# Shaping a nanobody against an exonuclease domain-containing protein

The target is an exonuclease domain-containing protein from Betaproteobacteria, or possibly one domain of it.

Target sequence: MKPILFYDTETTGLPQWKLPSDDPLQPHITQLAAELVDEDTGDVLDSMDVLIQPDGWTIPDDVAELTGITTERAAEFGVPLAQAMDSFLNLWAQVGLRVGHNEPFDARMVRIELMRVIGEGAADAWKEGAAFCTCSNSTKLVNLPPTERMLAAGKKNAKPPNLAEAFEFFTGRKLEGAHNAMVDVAGCRAVYFGILRHREAA

Starting nanobody sequence: EVQLVESGGGVVQPGRSLRLSCAASGFTVSDSFMHWVRQAPGKGLEWIGNILFGIRKNYNPSLKSLVTISRDDSTNTLYLQMNSLRAEDTAIYYCARQRAGYGDFDYWGKGTLVTVSS

Computed backbone of the complex, before any changes:
Amino acid sequence: MKPILFYDTETTGLPQWKLPSDDPLQPHITQLAAELVDEDTGDVLDSMDVLIQPDGWTIPDDVAELTGITTERAAEFGVPLAQAMDSFLNLWAQVGLRVGHNEPFDARMVRIELMRVIGEGAADAWKEGAAFCTCSNSTKLVNLPPTERMLAAGKKNAKPPNLAEAFEFFTGRKLEGAHNAMVDVAGCRAVYFGILRHREAA
Amino acid sequence: EVQLVESGGGVVQPGRSLRLSCAASGFTVSDSFMHWVRQAPGKGLEWIGNILFGIRKNYNPSLKSLVTISRDDSTNTLYLQMNSLRAEDTAIYYCARQRAGYGDFDYWGKGTLVTVSS
């Protein structure tokens, strides 16, 4: 009985990797979804799925079109960031591992928001926590050919799979509703256990 | 050097209240995940509750109405307030630091004994 945390974020944009996490240009989480899962049984023990209420920011129209989360919807149905982070930390406190697909992206976004609501001590503790990225840990197994852009840059390694690609490889099914954060969390969970099962069969 | 030192234990009558302290050094309590845990004679460890980053508090559902965790940042001290004490609350009480994101407790105090007795 060793719980693990699967999580996913939707955001107003990409993290500014070259800027500090407290920089005002950093984007905002618009949706935070997570599952607390018993690693031994695969059972979902607890979950959260919340929109984040805008506070001095808006969601760009192109991002809203892609994610289905408008500023108006987030304002109407979202919770304050501090409340969302409080719930998320309660889940994270119960685990020895966090898991995401392309996890460094989501990890940076959570660090940015922890800087806003708590401070550097919490953000640093989060940064040091144990993490597993299903993207990087499945790249060799899924073994997609490099893209044209990768080849033009001289990269001949396998393409890192997006969640839908990894999900299909390990389950044999298409990921339905891929723009829904809870669907993406459940998809990531399926990929994680698929990786473990594949490694055991080798 | 990380150290945790519990104090405030002793003999108390049933129905009374008691506040335990955990003085921390070598790290900041409010930058950490901190826990209270107890061990009754001849039994395993029982989790009482935690305080995460000095803000979020969680309690064992069976103890929730009887205990409160708090801290004082100026003294870097964690507290456990216990009310309506019963004989079954007799235990050694420990504070512990959780290594955030790893699920293990990396530092423990030596404990303070609470005996609830007529």
């Amino acid at each position: 009985m060793k719980p693990i945390l699967f999580y996913d974020t939707e955001t107003t944009g990409l993290p500014q990797w070259k800027l500090p996490s407290d920089d005002p240009l950093q984007p905002h989480i618009t949706q935070l979804a997570a599952e607390l899962v018993d690693e031994d049984t695969g059972d979902v023990l607890d979950s959260m799925d919340v929109l984040i209420q805008p506070d001095g920011w808006t969601i760009p129209d192109d991002v809203a079109e892609l994610t289905g989360i408008t500023t108006e919807r987030a304002a109407e149905f979202g919770v304050p960031l501090a409340q969302a982070m409080d719930s998320f930390l309660n889940l994270w406190a119960q685990v020895g591992l966090r898991v995401g697909h392309n996890e460094p992206f989501d990890a940076r976004m959570v660090r940015i928001e922890l800087m806003r609501v708590i401070g550097e001590g919490a953000a640093d503790a989060w940064k040091e926590g144990a993490a597993f990225c299903t993207c990087s840990n499945s790249t060799k197994l899924v073994n997609l050919p490099p893209t044209e852009r990768m080849l033009a840059a001289g990269k001949k390694n396998a393409k890192p799979p997006n969640l839908a690609e990894a999900f299909e490889f390990f389950t044999g099914r298409k990921l339905e509703g891929a723009h829904n954060a809870m669907v993406d969390v459940a998809g990531c969970r399926a990929v994680y256990f698929g990786i473990l099962r594949h490694r055991e069969a080798a | 050097e990380v150290q945790l030192v519990e104090s405030g234990g002793g003999v108390v009558q049933p129905g009374r209240s008691l506040r335990l302290s955990c003085a921390a050094s070598g790290f900041t309590v409010s930058d950490s995940f901190m826990h209270w845990v107890r061990q009754a004679p001849g039994k395993g460890l029982e989790w009482i509750g935690n305080i995460l980053f000095g803000i979020r508090k969680n309690y064992n559902p069976s103890l929730k109405s009887l205990v409160t965790i708090s801290r004082d940042d100026s003294t870097n001290t964690l507290y456990l307030q216990m009310n309506s004490l019963r004989a079954e609350d007799t235990a050694i009480y420990y504070c512990a630091r959780q290594r955030a994101g790893y699920g293990d407790f990396d530092y423990w105090g030596k404990g303070t004994l609470v005996t609830v007795s007529s």

Residues are numbered sequentially along each chain, not by an antibody scheme. Every structure and binding outcome here is a prediction, with no experimental measurement behind it.

The site is largely helical, with target D86, L89, N90, W92 and A93 on one stretch and I118, A122 and A125 on another. The binder meets it with its three complementarity-determining loops, notably through F33 in CDR1, L52 and F53 in CDR2, and Q98, A100 and Y102 in CDR3. Each mutant makes one swap in the baseline, the best binder design so far, and is compared with it.

## CDR2 and CDR3 against the helices

Summary for L52P: a large predicted setback. In the baseline, this CDR2 leucine rests against target L89 and A93, whereas the mutant cannot be placed reliably on the target. Proline removes a branched hydrophobic side chain and a backbone NH, so it may spoil both the packing and the shape of the loop. L52 stays.

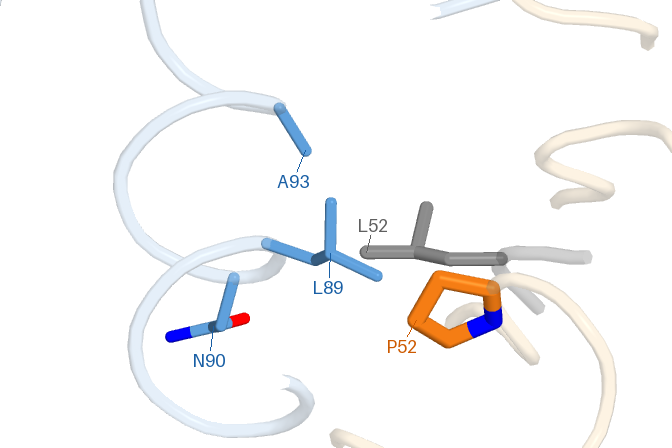
L52P near target L89, N90 and A93, with the old side chain in gray, the new one in orange and target residues in blue. These views use one predicted model apiece and draw its polar contacts as dashes; a bond that most other predictions lack is treated as absent in the text.

If A100P is introduced into the binder, binding is predicted to improve. Alanine at this CDR3 position touches target W92, and proline keeps that contact while also reaching target A125. Its compact ring probably fills a little more nonpolar space and may steady the loop. A100P joins the baseline.

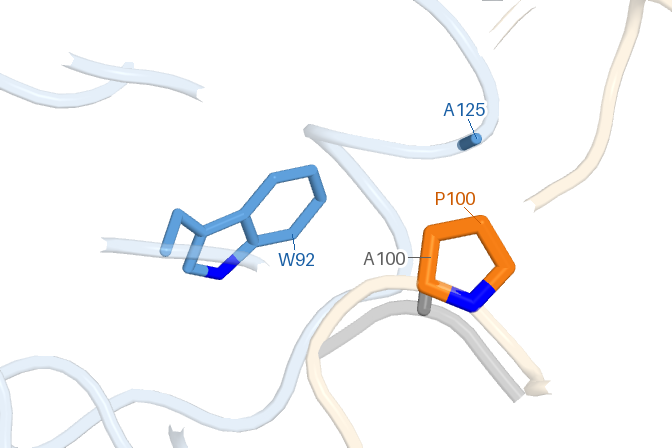
A100P beside target W92 and A125.

## Around the CDR3 tip

G101L is a large loss for predicted binding. The binder's glycine lies close to target W92, V95, G96, L97, G129 and A130, making only glancing contact, and with leucine no dependable complex emerges. Light contact need not mean free space: a glycine with so many neighbors may have no room for a side chain. G101 is retained.

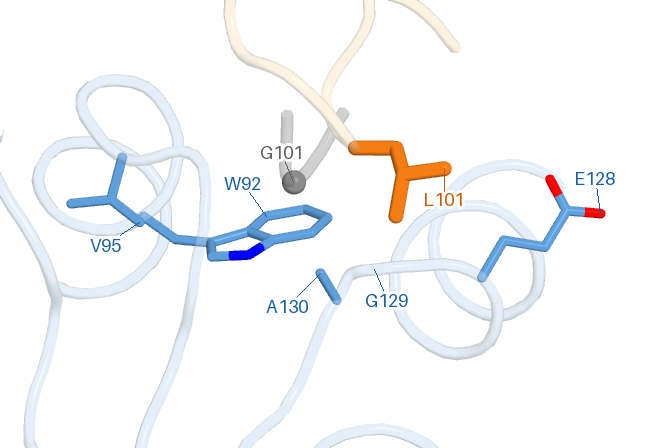
G101L among target W92, V95, E128, G129 and A130.

The F105L mutant versus the baseline: the two are expected to bind about equally. Neither phenylalanine nor leucine makes lasting contact with the target from this position late in CDR3, which probably explains why a smaller hydrophobic residue is tolerated. The swap is not carried forward.

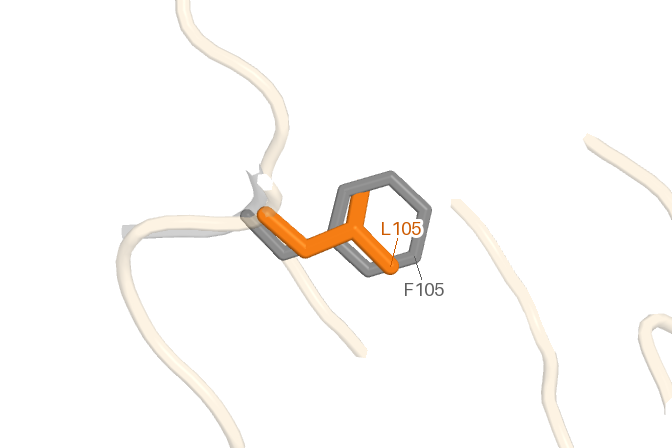
F105L, with no target residue near enough to be drawn.

Introducing G101H sharply lowers predicted binding. Glycine's light contacts around target W92, V95 and G129 give way to an uncertain binding arrangement. Histidine can form hydrogen bonds that leucine cannot, yet it fares similarly, which suggests a problem of size or backbone shape. The baseline is unchanged.

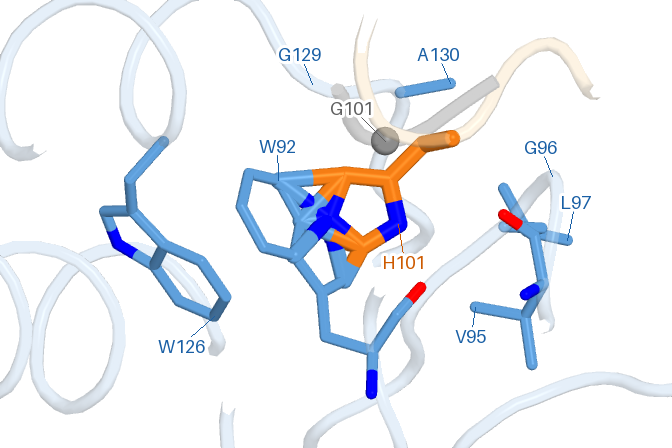
G101H with target W92, V95, G96, L97, W126, G129 and A130.

## The CDR2 flank and the CDR3 glycines

Summary for I55V: a neutral change in predicted binding. The CDR2 isoleucine leans on target I118, and valine, one carbon smaller, no longer holds that contact. The contact appears dispensable, perhaps because binder F53 also covers target I118. The baseline keeps I55.

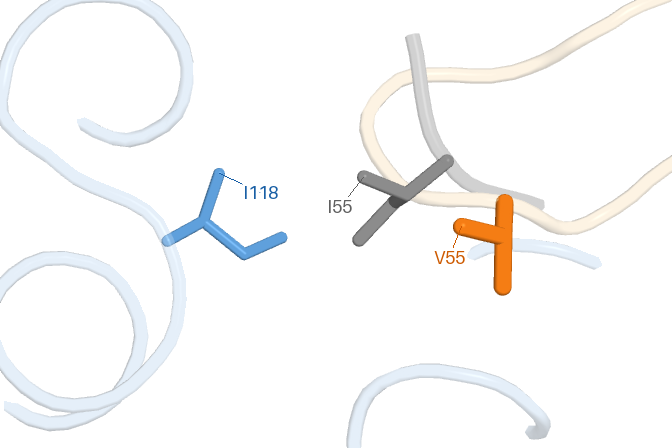
I55V next to target I118.

If G101F is introduced, binding is expected to weaken greatly. Where glycine skims target W92 and the neighboring loops, phenylalanine leaves the binder without a convincing placement. An aromatic ring might seem a natural partner for tryptophan, but it needs room to stack, and that room is probably missing. The swap is dropped.

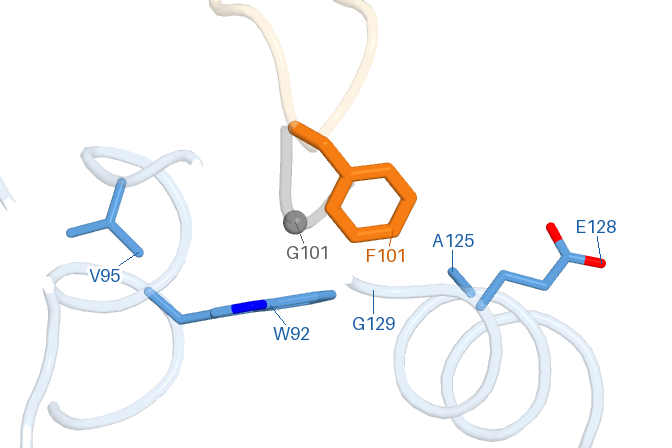
G101F near target W92, V95, A125, E128 and G129.

N58W is a major loss for modelled binding. The CDR2 asparagine forms a hydrogen bond with target N90, while the tryptophan mutant has no well-defined bound position. A bulky, mostly nonpolar indole is likely a poor substitute for a small amide at this polar spot. N58 remains.

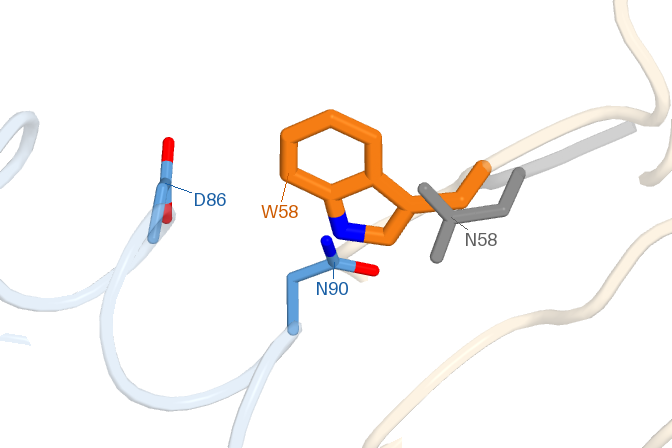
N58W beside target D86 and N90.

Set against the baseline, the G103Y mutant is predicted to bind more tightly. This CDR3 glycine only brushes target V95 and G96. Tyrosine packs against both, extends to target K2 and P3, and forms hydrogen bonds with the backbone of that N-terminal pair.

Unlike binder G101, this glycine apparently faces usable space, where a broad ring with a polar tip can find both packing surface and backbone partners. G103Y is carried forward alongside A100P.

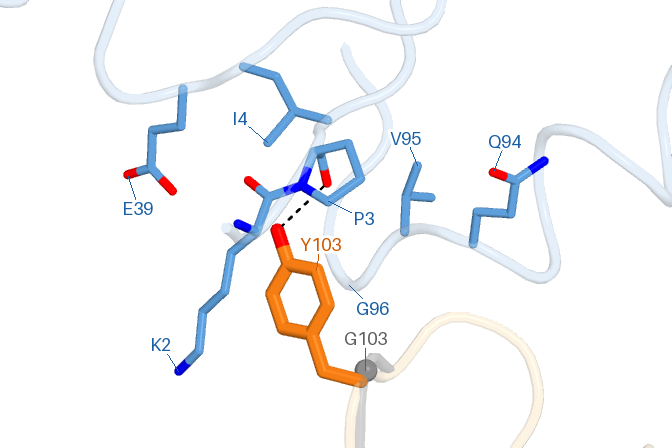
G103Y with target K2, P3, I4, E39, Q94, V95 and G96.

## CDR3 beside target W92 and E128 to A130

Introducing P100I greatly lowers computed binding. Proline contacts target W92 and A125, but isoleucine holds only W92. The effect also spreads to binder Y102, which loses its hydrogen bond to the backbone of target E128 and its packing against target G129. The branched side chain may shift the loop and pull this neighbor out of place. P100 stays.

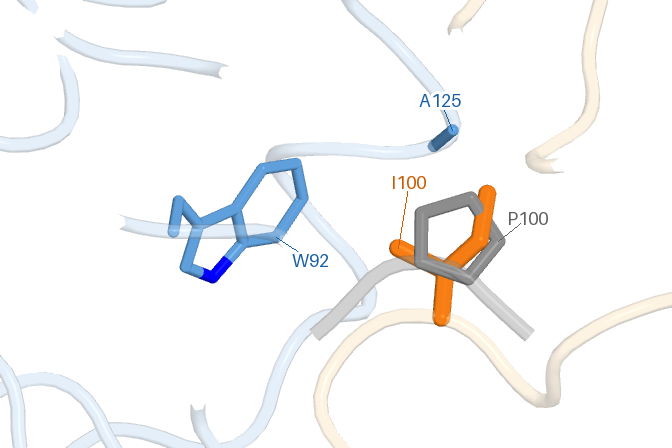
P100I beside target W92 and A125.

Summary for G101Q: a severe predicted setback. Glycine's close approach to the target loops around G96 and G129 is replaced by a complex too uncertain to interpret. Glutamine is flexible, polar and uncharged, so those properties do not seem to make up for added bulk here. The baseline stands.

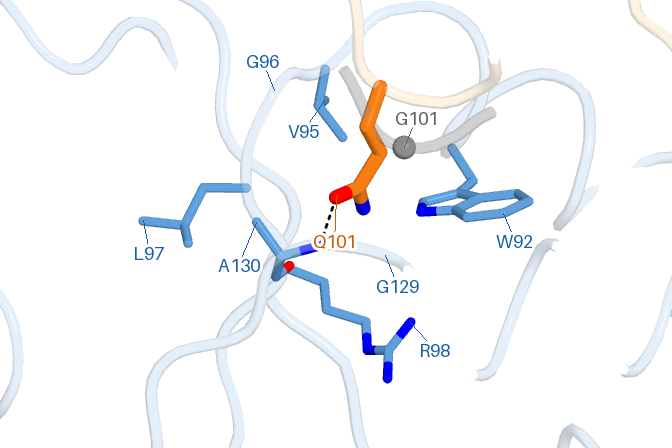
G101Q among target W92, V95, G96, L97, R98, G129 and A130.

If Y102N is introduced into the binder, predicted binding weakens. Tyrosine lies against target G129 and A130 and hydrogen-bonds to the backbone of target E128. Asparagine gives up all of this and merely grazes target V95 and G96. It probably lacks the reach and flat surface needed to cover a stretch of small residues. Y102 is kept.

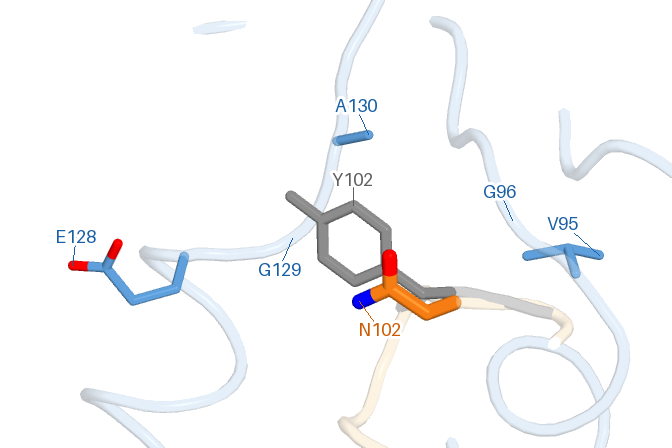
Y102N near target V95, G96, E128, G129 and A130.

G101K is a heavy loss for predicted binding. Glycine fits beside target W92, V95 and A130, but no reliable placement is found with lysine. Crowding is again a plausible cause, perhaps compounded by the cost of bringing a charge into largely nonpolar surroundings. The binder keeps its glycine.

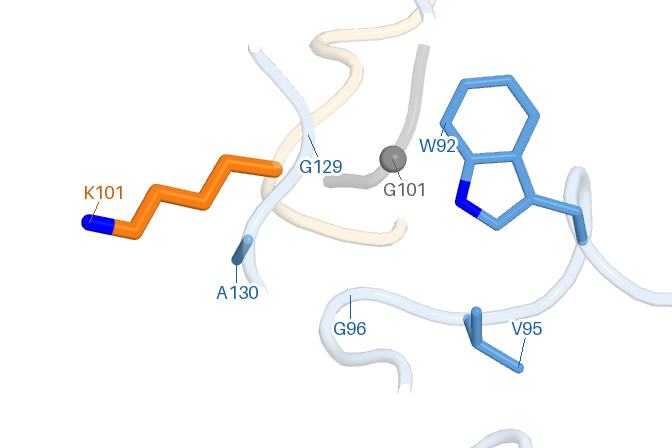
G101K overlaid on the baseline's bound position, with target W92, V95, G96, G129 and A130.

## The helical face and its margins

The R56Y mutant versus the baseline: the mutant is modelled as binding more tightly. This CDR2 arginine forms a salt bridge with target D86 in the starting design, but in the current baseline it simply rests against target D86 and N90. Tyrosine packs against target M85, D86, L89 and I118 and hydrogen-bonds to the backbone of target A82. Binder N58 also gains packing against target N90.

The acidic target D86 might suggest keeping a positive charge, but the surface next to it is hydrophobic, and an aromatic ring with a hydroxyl seems to use that surface better. R56Y enters the baseline.

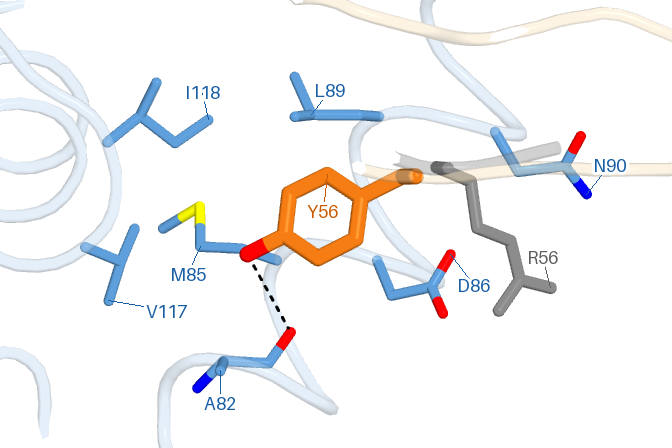
R56Y with target A82, M85, D86, L89, N90, V117 and I118.

Introducing P100M is expected to lower binding steeply. Like proline, methionine touches target W92 and A125, so the local contacts do not explain the result. Elsewhere, packing against target N90 passes from binder N58 to binder L52, and binder Y102 loses its hydrogen bond to the target E128 backbone. That bond is also lost with isoleucine, suggesting that proline helps position the surrounding loop. The swap is set aside.

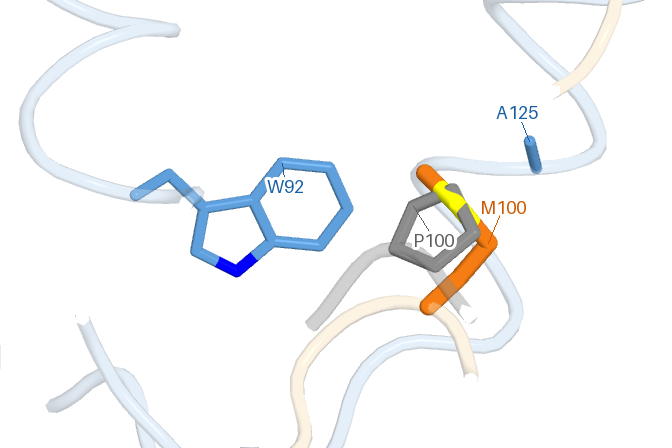
P100M beside target W92 and A125.

Summary for D104E: essentially no change in predicted binding. The swap keeps the negative charge and lengthens this CDR3 side chain by one carbon. Neither version engages the target consistently, so the extra length probably has little to act on. D104 remains in the baseline.

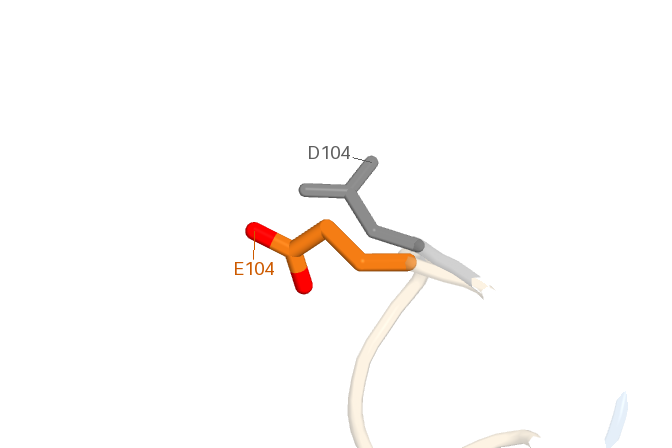
D104E, with no target residue close enough to appear.

If P100R is introduced, modelled binding falls sharply. Proline's fit against target W92 and A125 gives way to a complex with no trustworthy arrangement. Arginine is long and charged, and like isoleucine and methionine it may be too large for a spot that accommodates alanine and proline. P100 is retained.

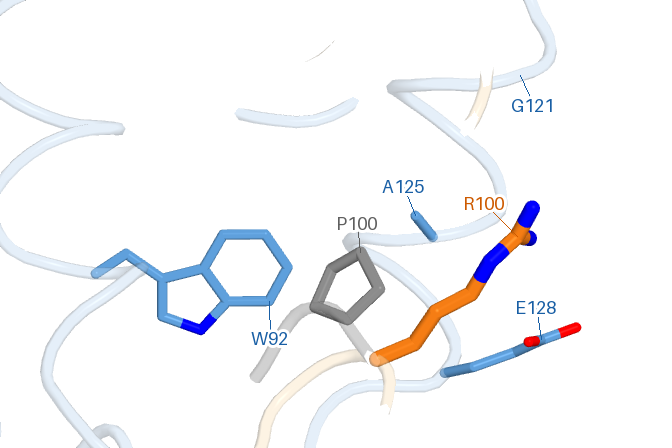
P100R near target W92, G121, A125 and E128.

N58T is predicted to be binding-neutral. Asparagine now packs against target N90, whereas threonine hydrogen-bonds to it, and binder L52 gains a contact with the same residue. One small polar side chain can apparently stand in for another here, although tryptophan cannot. The baseline keeps N58.

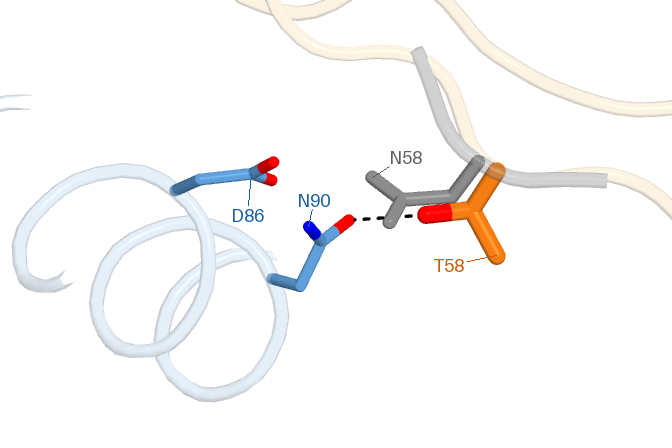
N58T beside target D86 and N90.

## The interface as a whole

The best design combines R56Y, A100P and G103Y, and it is predicted to bind far better than the starting nanobody.

Final sequence: EVQLVESGGGVVQPGRSLRLSCAASGFTVSDSFMHWVRQAPGKGLEWIGNILFGIYKNYNPSLKSLVTISRDDSTNTLYLQMNSLRAEDTAIYYCARQRPGYYDFDYWGKGTLVTVSS

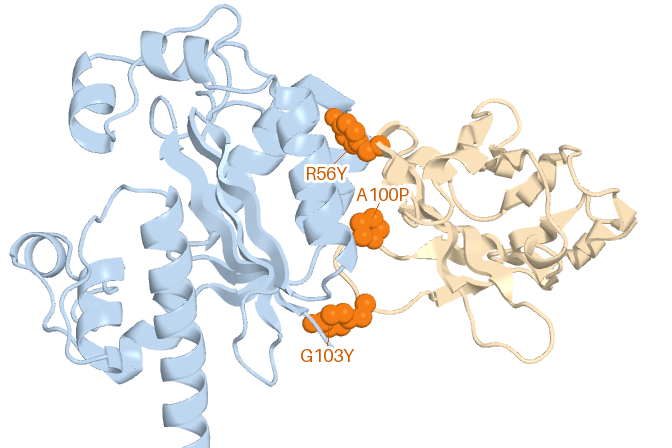
The final complex, with the target in pale blue, the binder in pale orange and the side chains from R56Y, A100P and G103Y as orange spheres.

The predictions favor a binder that covers the target's helices with hydrophobic and aromatic side chains. Binder F33, L52 and F53 together cover target L89, W92, A93 and I118, although only L52 is probed by a swap. Binder Q98 adds a hydrogen bond to the target A93 backbone. Around this center, tyrosines at binder positions 56, 102 and 103 combine packing with hydrogen bonds to the target's backbone.

In the binder's CDR3, the predictions prefer a compact proline at 100 and glycine at 101, while position 58 in CDR2 suits a small polar residue such as asparagine or threonine. Conservative swaps at binder positions 55, 104 and 105 make little computed difference. The choices to avoid, on these predictions, are proline at 52, tryptophan at 58, larger side chains at 100 or 101, and trading the ring at 102 for a short amide.